Student: The target is a DUF4132 domain-containing protein from Cellulomonas: MVGPGQERHLVVELSDGVGFAGALYLRDRFGLPAWTHIPALAPTITTRAIQTRVPDEDWDGWWRLLVESAPASPVAPPPGSALADLYRGVREEQVRWVQGQHPESSEAIRGYRPHWLPPWIGASSARGRCVTEVVPVGGSWSLALTPRRLLVSVELMRDHTAMDALWREQLAALEGP

The starting design is a 63-residue minibinder: MERERLLEEIEMRFRGGIKLTIRVIEIESEENSLRIKYFITVDLDSEDPSNELISIRVRRFDR

Predicted structure:
Amino acid sequence: MVGPGQERHLVVELSDGVGFAGALYLRDRFGLPAWTHIPALAPTITTRAIQTRVPDEDWDGWWRLLVESAPASPVAPPPGSALADLYRGVREEQVRWVQGQHPESSEAIRGYRPHWLPPWIGASSARGRCVTEVVPVGGSWSLALTPRRLLVSVELMRDHTAMDALWREQLAALEGP
Amino acid sequence: MERERLLEEIEMRFRGGIKLTIRVIEIESEENSLRIKYFITVDLDSEDPSNELISIRVRRFDR
Repeated sequence: MVGPGQERHLVVELSDGVGFAGALYLRDRFGLPAWTHIPALAPTITTRAIQTRVPDEDWDGWWRLLVESAPASPVAPPPGSALADLYRGVREEQVRWVQGQHPESSEAIRGYRPHWLPPWIGASSARGRCVTEVVPVGGSWSLALTPRRLLVSVELMRDHTAMDALWREQLAALEGP
Repeated sequence: MERERLLEEIEMRFRGGIKLTIRVIEIESEENSLRIKYFITVDLDSEDPSNELISIRVRRFDR
């Protein structure tokens, strides 16, 4: 609930996208043809392709869980899906790999020190919470999951000019016509 | 199962009255031993905002 005075606040949350990173780990680890609009993980992981066909509905179900889950949270596939057993079988290595990316993503996030954050954020009329999650995919890349939730690559996060433009676009869309 | 701990708080004040507060929060859980959230809170007290940074205050917290 937002009351008087609370509408004066815009919160921008930056964090690791560990749920998405974990899901992409399973995709890339087994060479599965899903979410092809999202780049491969970087650094590249070892792929041991399997012939298992996973129904589109199972991928779509997992995507919904990821988008609906709290930021920076691990997210398992739906129980009973074809993905659940695969995920369980690689979970320990997936956790280690994702945690291994944390120093690099943390450095990129913490690069937003005082002099890199422009005051135009304060001039925006947008209020409430916006989330940006950093994922370890290759290249300069972003995806808007919702009007208030972005995924960005580590390379993009390090590019303060590009991130400035992206956040301006996001906040302008929230302000409406 | 998740534990949150404030690691750092940075307050920036700009000419024209804009104040930004950054909080760096560590989250520890069974599945991910360490994650960082970075909250940027903006307090809008100005009709005439400025890029001129007046002051920075940094507080760091022990573990």

How does it sit?

Tutor: Its third strand runs along a target strand, with binder Y38 and I40 making backbone hydrogen bonds to target L14 and V12. Binder I36 rests on target H102, while binder E8 and K37 form salt bridges with target R110 and E13. All the structures and outcomes here are computed, with no experiment behind them.

Student: The first step combines F14→V, L44→M and D45→E. Only L44 has a steady contact, with target G122. How would you describe the impact on binding?

Tutor: Negative, most likely. The variant has no reliable modelled placement, so the three mutations can't be judged separately.

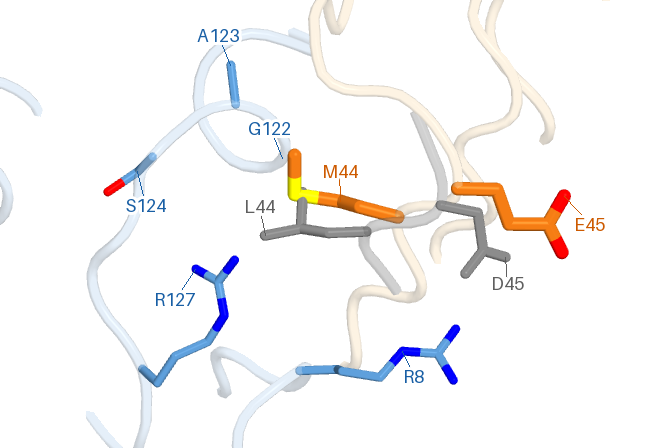
L44→M and D45→E laid onto the earlier pose near target G122 and R127, with old side chains gray, new ones orange and target residues blue. The close-ups each come from a single predicted structure, whose polar contacts are dashed; only those that persist from model to model count as bonds in the text.

Student: I10, on the binder's first strand, only grazes target R113. What's I10→L likely to do to binding?

Tutor: Likely diminish it sharply, leaving the pose uncertain. So faint a contact doesn't explain that, though isoleucine's branching near the backbone generally suits strands better.

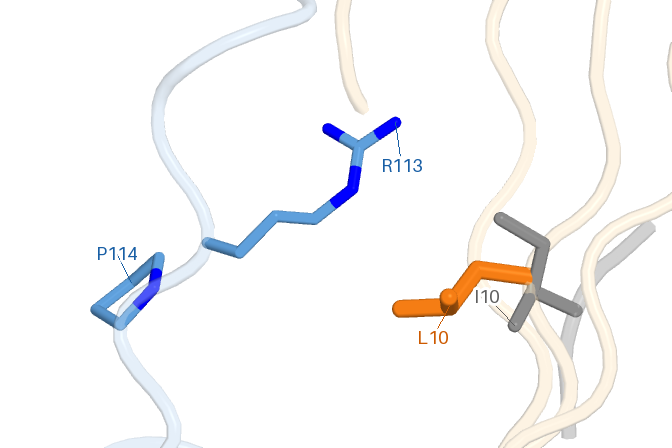
I10→L beside target R113 and P114.

Student: E8 pairs with target R110, and D43 has no steady partner. Would E8→Q with D43→E make a stronger or weaker binder?

Tutor: Much weaker, by prediction, with no dependable pose. Glutamine can't form a salt bridge, but that needn't be the cause, since D43 changes too.

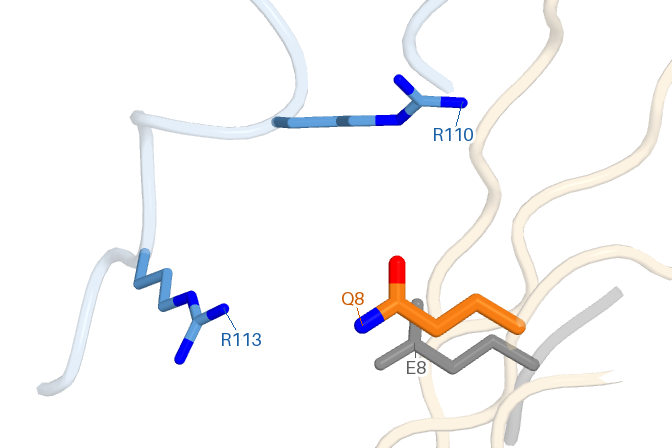
E8→Q beside target R110 and R113.

Student: Back at I10, which brushes target R113, how does I10→M stack up against the running best?

Tutor: Behind it in predicted binding, though less so than leucine, and again without a settled pose. Both replacements lack isoleucine's branching, which may support the binder's own strand.

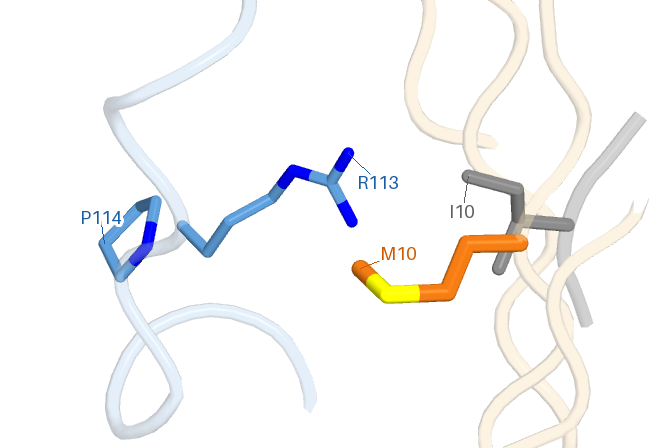
I10→M beside target R113 and P114.

Student: I36 rests on target H102, I40 on target L117, and D43 has no stable contact. Is binding gained or reduced with I36→Q, I40→A and D43→E?

Tutor: Reduced, the prediction says, and the placement is unclear. Giving up two hydrophobic side chains on the pairing strand could be responsible, but neither is isolated.

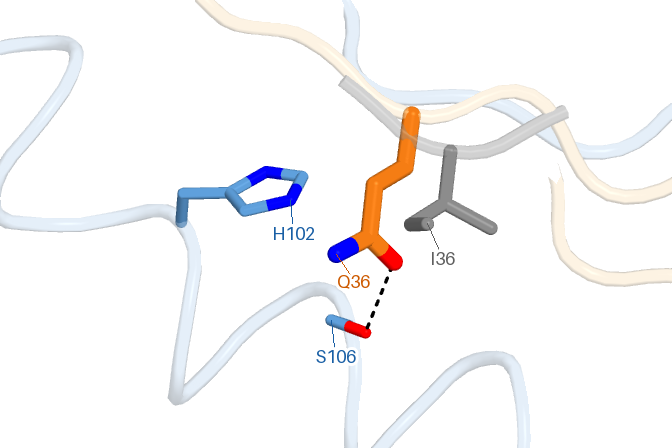
I36→Q near target H102 and S106.

Student: S33 hydrogen-bonds to target Q99, I40 meets target V12 and L117, and loop residue S50 skims target P119. What's the impact of S33→D, I40→L and S50→L?

Tutor: Negative, most likely. With no trustworthy pose, I can't single out any of them.

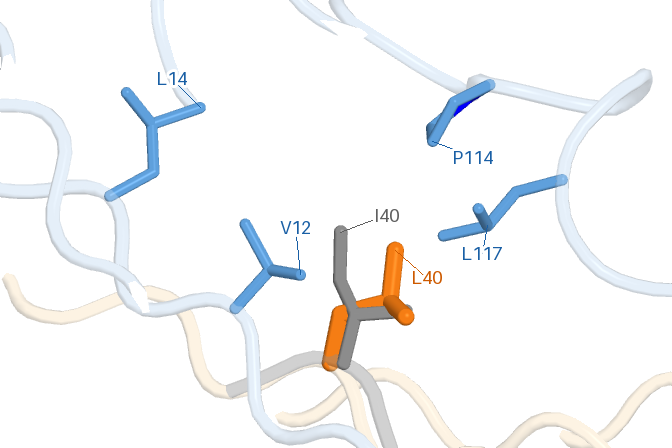
I40→L among target V12, L14, P114 and L117.

Student: D43, on the third strand, has no lasting hold on the target. What's D43→R alone likely to do?

Tutor: Likely weaken binding greatly, with no clear pose emerging. Reversing the charge might bring repulsion from nearby target R8, but no contact establishes that.

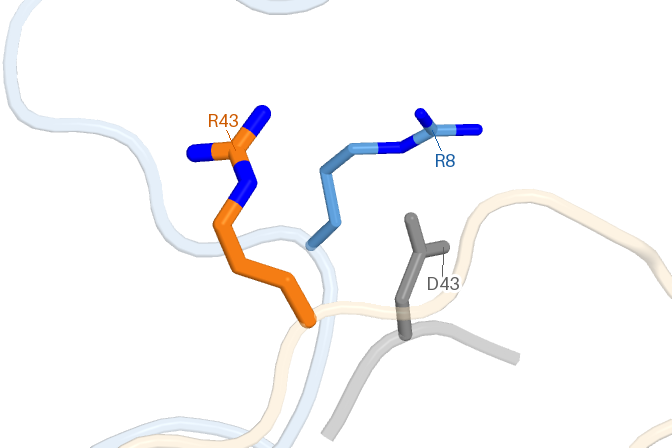
D43→R near target R8.

Student: L20, on the second strand, also lacks a steady target contact. Stronger or weaker with L20→E?

Tutor: Much weaker, as computed, and the binder's position is unresolved. Perhaps a charge is unwelcome so close to target L117 and P118, or it disturbs the binder's fold.

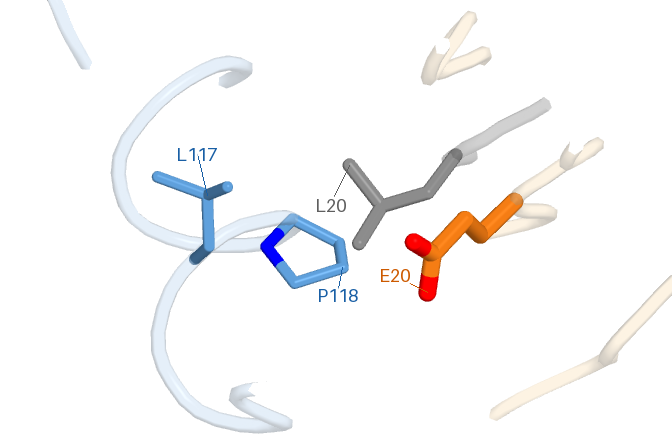
L20→E near target L117 and P118.

Student: S33 makes that hydrogen bond to target Q99. How does S33→M compare with the running best?

Tutor: Ahead of it in predicted binding, so it is carried forward. Methionine lies against target V18, V95 and Q99, probably covering nonpolar surface that serine is too short to reach. Binder L34 gains a backbone hydrogen bond to target Q99, and binder I22 and V24 reach target P114 and R110.

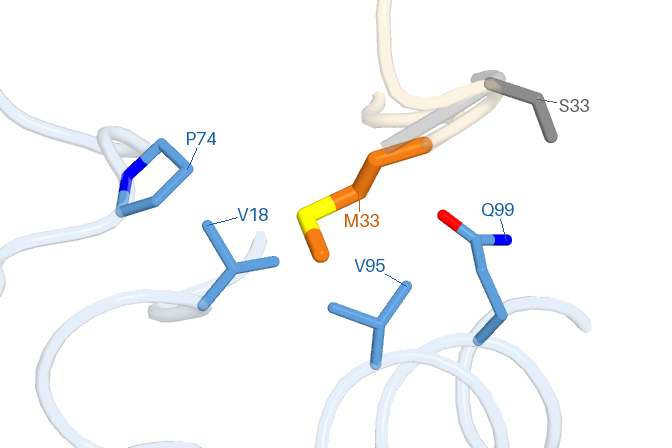
S33→M among target V18, P74, V95 and Q99.

Student: I40 now nestles against target V12, Y112, P114 and W167, with its backbone bonded to V12. Is binding gained or reduced with I40→T?

Tutor: Greatly reduced, by prediction. Threonine keeps the backbone pairing and adds a hydrogen bond to target V12's backbone, but loses all that packing. Binder V42 also stops pairing with target L10. This pocket seems to need hydrophobic bulk more than another hydrogen bond.

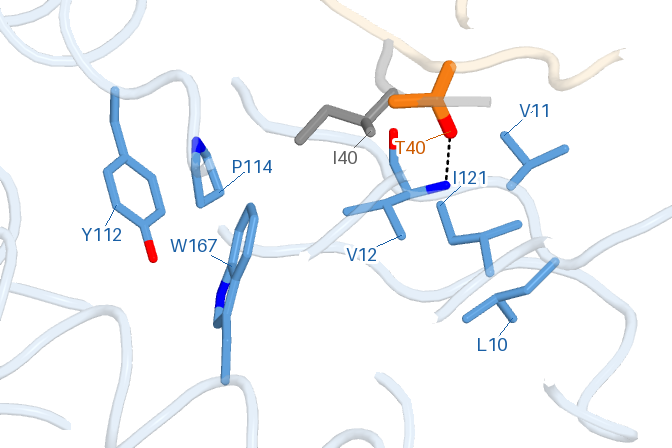
I40→T among target V12, Y112, P114 and W167.

Student: I18 grazes target G122, and loop residue E31 forms a salt bridge with target R91. How would you describe the impact of I18→L with E31→G?

Tutor: Strongly negative, most likely. The pose changes, leucine finds no steady partner and glycine only brushes target H102. The lost bridge or a floppier loop may contribute, though I18→L could too.

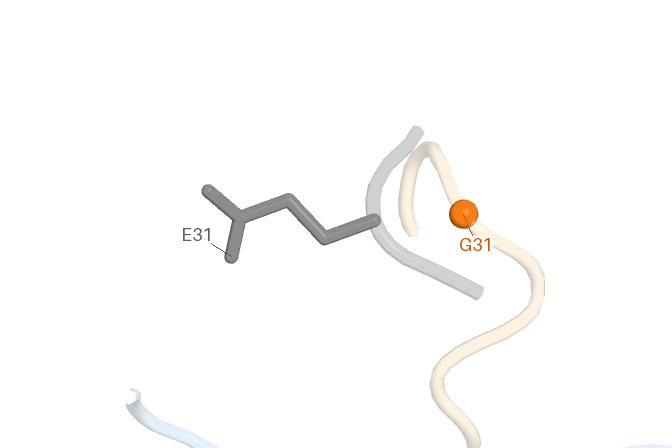
E31→G with the old binder laid onto the new pose, and no target residue near enough to draw.

Student: I18 skims target G122, and P49 leans on it from a loop. What are I18→F and P49→F likely to do?

Tutor: Likely diminish binding a great deal. Binder F18 reaches target P118, P119 and G122, while F49 makes only glancing contact. But binder I22 leaves target P114, and binder I40 leaves target V12. The added bulk may unseat the binder, or the loop may miss proline's stiffness.

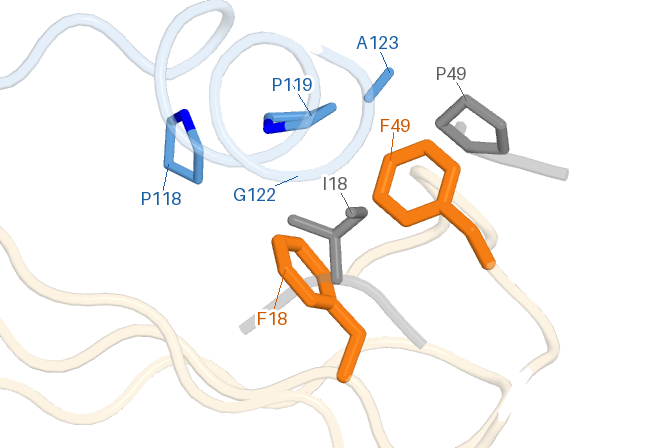
I18→F and P49→F beside target P118, P119, G122 and A123.

Student: Binder F14 now touches target P118. Stronger or weaker with F14→L?

Tutor: Much weaker, in the prediction. Leucine meets target P119 instead, and binder I36 loses a backbone hydrogen bond to target D16. An aromatic ring may seat better against this proline-rich loop, which would also fit the earlier loss involving valine.

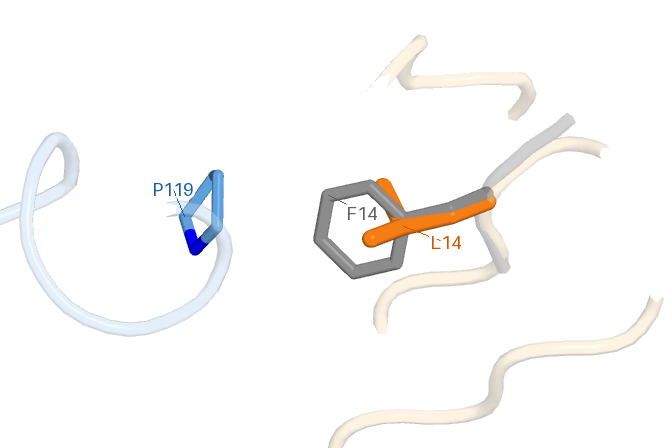
F14→L near target P119, with the old binder laid onto the new pose.

Student: E8 bridges to target R110 and R113, and F39 lies against target E13. How does E8→G with F39→N stack up?

Tutor: Far behind the running best in predicted binding, with no credible pose. Glycine tends to destabilize strands and asparagine offers less nonpolar surface, so either could matter.

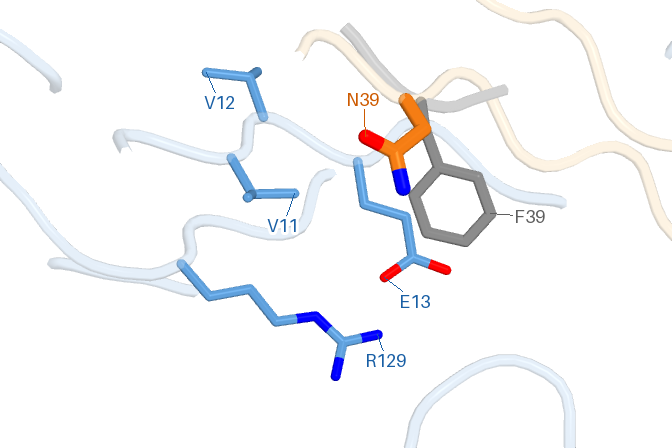
F39→N near target V11, V12, E13 and R129.

Student: Those same two positions change alongside M33, which covers target V18, V95 and Q99. Is binding gained or reduced with E8→L, M33→S and F39→S?

Tutor: Heavily reduced, as modelled, and the placement is undetermined. Restoring serine undoes an earlier gain, so it plausibly contributes, but the other mutations' shares are unknown.

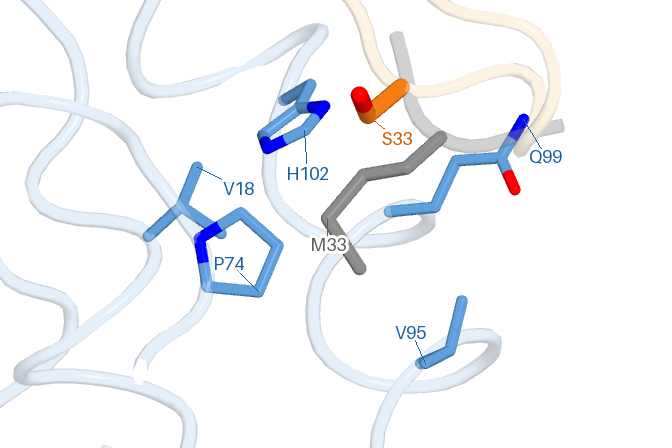
M33→S among target V18, V95, Q99 and H102.

Student: I36 pairs with target D16 and fits against the helix at target H102, S106, I109 and R110. Loop residue N51 touches target P119. What's the impact of I36→Y with N51→V?

Tutor: Very negative, most likely. Tyrosine retains only target S106 and loses the D16 pairing, while valine meets target P118. Binder L34 also loses its hydrogen bond to target Q99. The ring may be too big for the space between strand and helix, though it isn't tested alone.

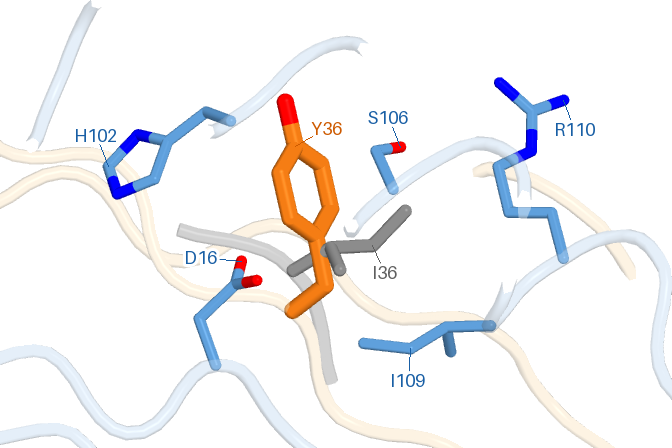
I36→Y among target D16, H102, S106, I109 and R110.

Student: Y38 pairs with target L14, touches target L14, I109, R110 and Y112, and hydrogen-bonds to Y112's backbone. F39 rests on target E13. What are Y38→Q and F39→L likely to do?

Tutor: Likely enhance binding, and both join the running best. Glutamine keeps those hydrogen bonds and the contact with target L14, while leucine still covers target E13. Yet the other packing at 38 disappears, as does binder K37's salt bridge, so the contacts don't explain the gain. Apparently neither position requires a ring.

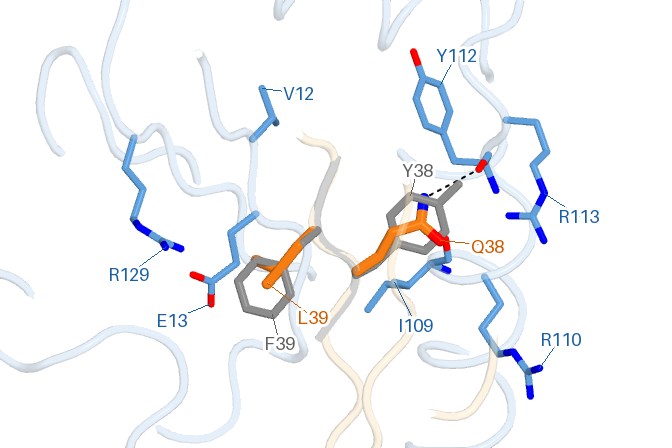
Y38→Q and F39→L near target E13, I109, R110 and Y112.

Student: E8 now bridges to target R113, while I36 pairs with target D16 and touches target S106, I109 and R110. Stronger or weaker with E8→K and I36→V?

Tutor: Neither; predicted binding is comparable, and the running best stays. Lysine puts a positive charge near target R113. Valine loses target D16 and I109, but keeps S106 and R110 and adds a backbone hydrogen bond to S106. Unless the mutations offset each other, the salt bridge looks dispensable here, which cautions against blaming it for earlier losses.

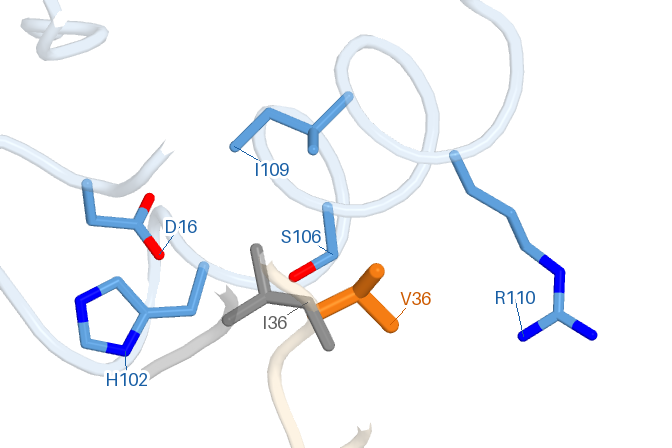
I36→V among target D16, S106, I109 and R110.

Student: M12 has no steady contact, F14 touches target P118, and I40 sits against target Y112, P114 and W167. How does the variant with M12→L, F14→Y and I40→L stack up?

Tutor: Ahead of the running best in predicted binding, so all three stay. Binder L12 reaches target P114. Binder Y14 lies against target W116 and L117 and hydrogen-bonds to the backbones of target P114 and W116. Binder L40 keeps its pairing and touches target V12, L14, Y112 and W120. Tyrosine plausibly helps by adding a hydroxyl while keeping the ring, but no mutation earns separate credit, and I40→L also appeared in a losing combination.

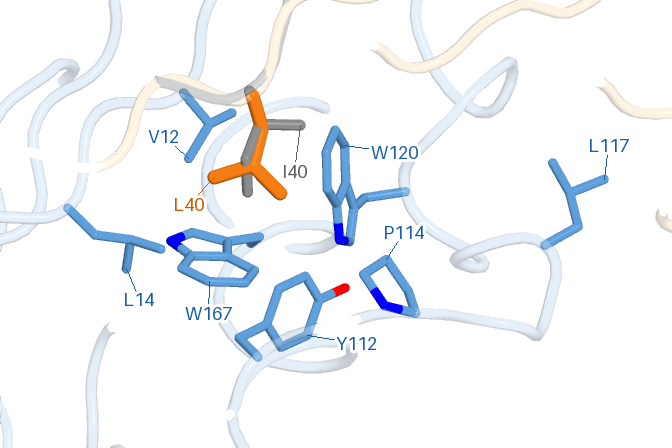
I40→L among target V12, L14, Y112 and W120.

Student: Which design is best overall?

Tutor: That one, carrying M12→L, F14→Y, S33→M, Y38→Q, F39→L and I40→L. It is predicted to bind far better than the start, with a confidently modelled interface: MERERLLEEIELRYRGGIKLTIRVIEIESEENMLRIKQLLTVDLDSEDPSNELISIRVRRFDR

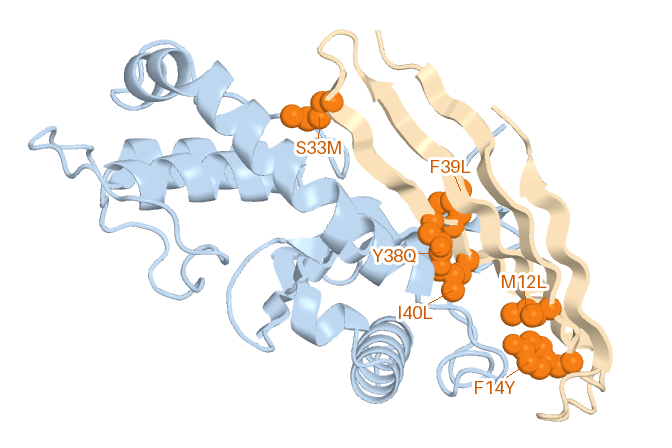
The final complex, with the target pale blue, the binder pale orange and side chains that differ from the start as orange spheres.

Student: So what does this target want from a binder?

Tutor: The predictions favor a strand whose positions 36, 38, 40 and 42 pair with target D16, L14, V12 and L10. They favor a compact hydrophobe at 36, against the target helix, and isoleucine or leucine at 40. Glutamine at 38 can hydrogen-bond to the target backbone, with leucine beside it at 39. Methionine at 33, reaching target V95, is the one gain isolated to a single mutation. Along the target loop from P114 to I121, they favor an aromatic at 14, tyrosine in the best design, with hydrophobes at 12, 18 and 20.

They disfavor threonine at 40, leucine at 14, glutamate at 20, arginine at 43, and leucine or methionine in place of I10. Tyrosine at 36 and small polar residues at 39 are suspect too, though they appear only in combinations.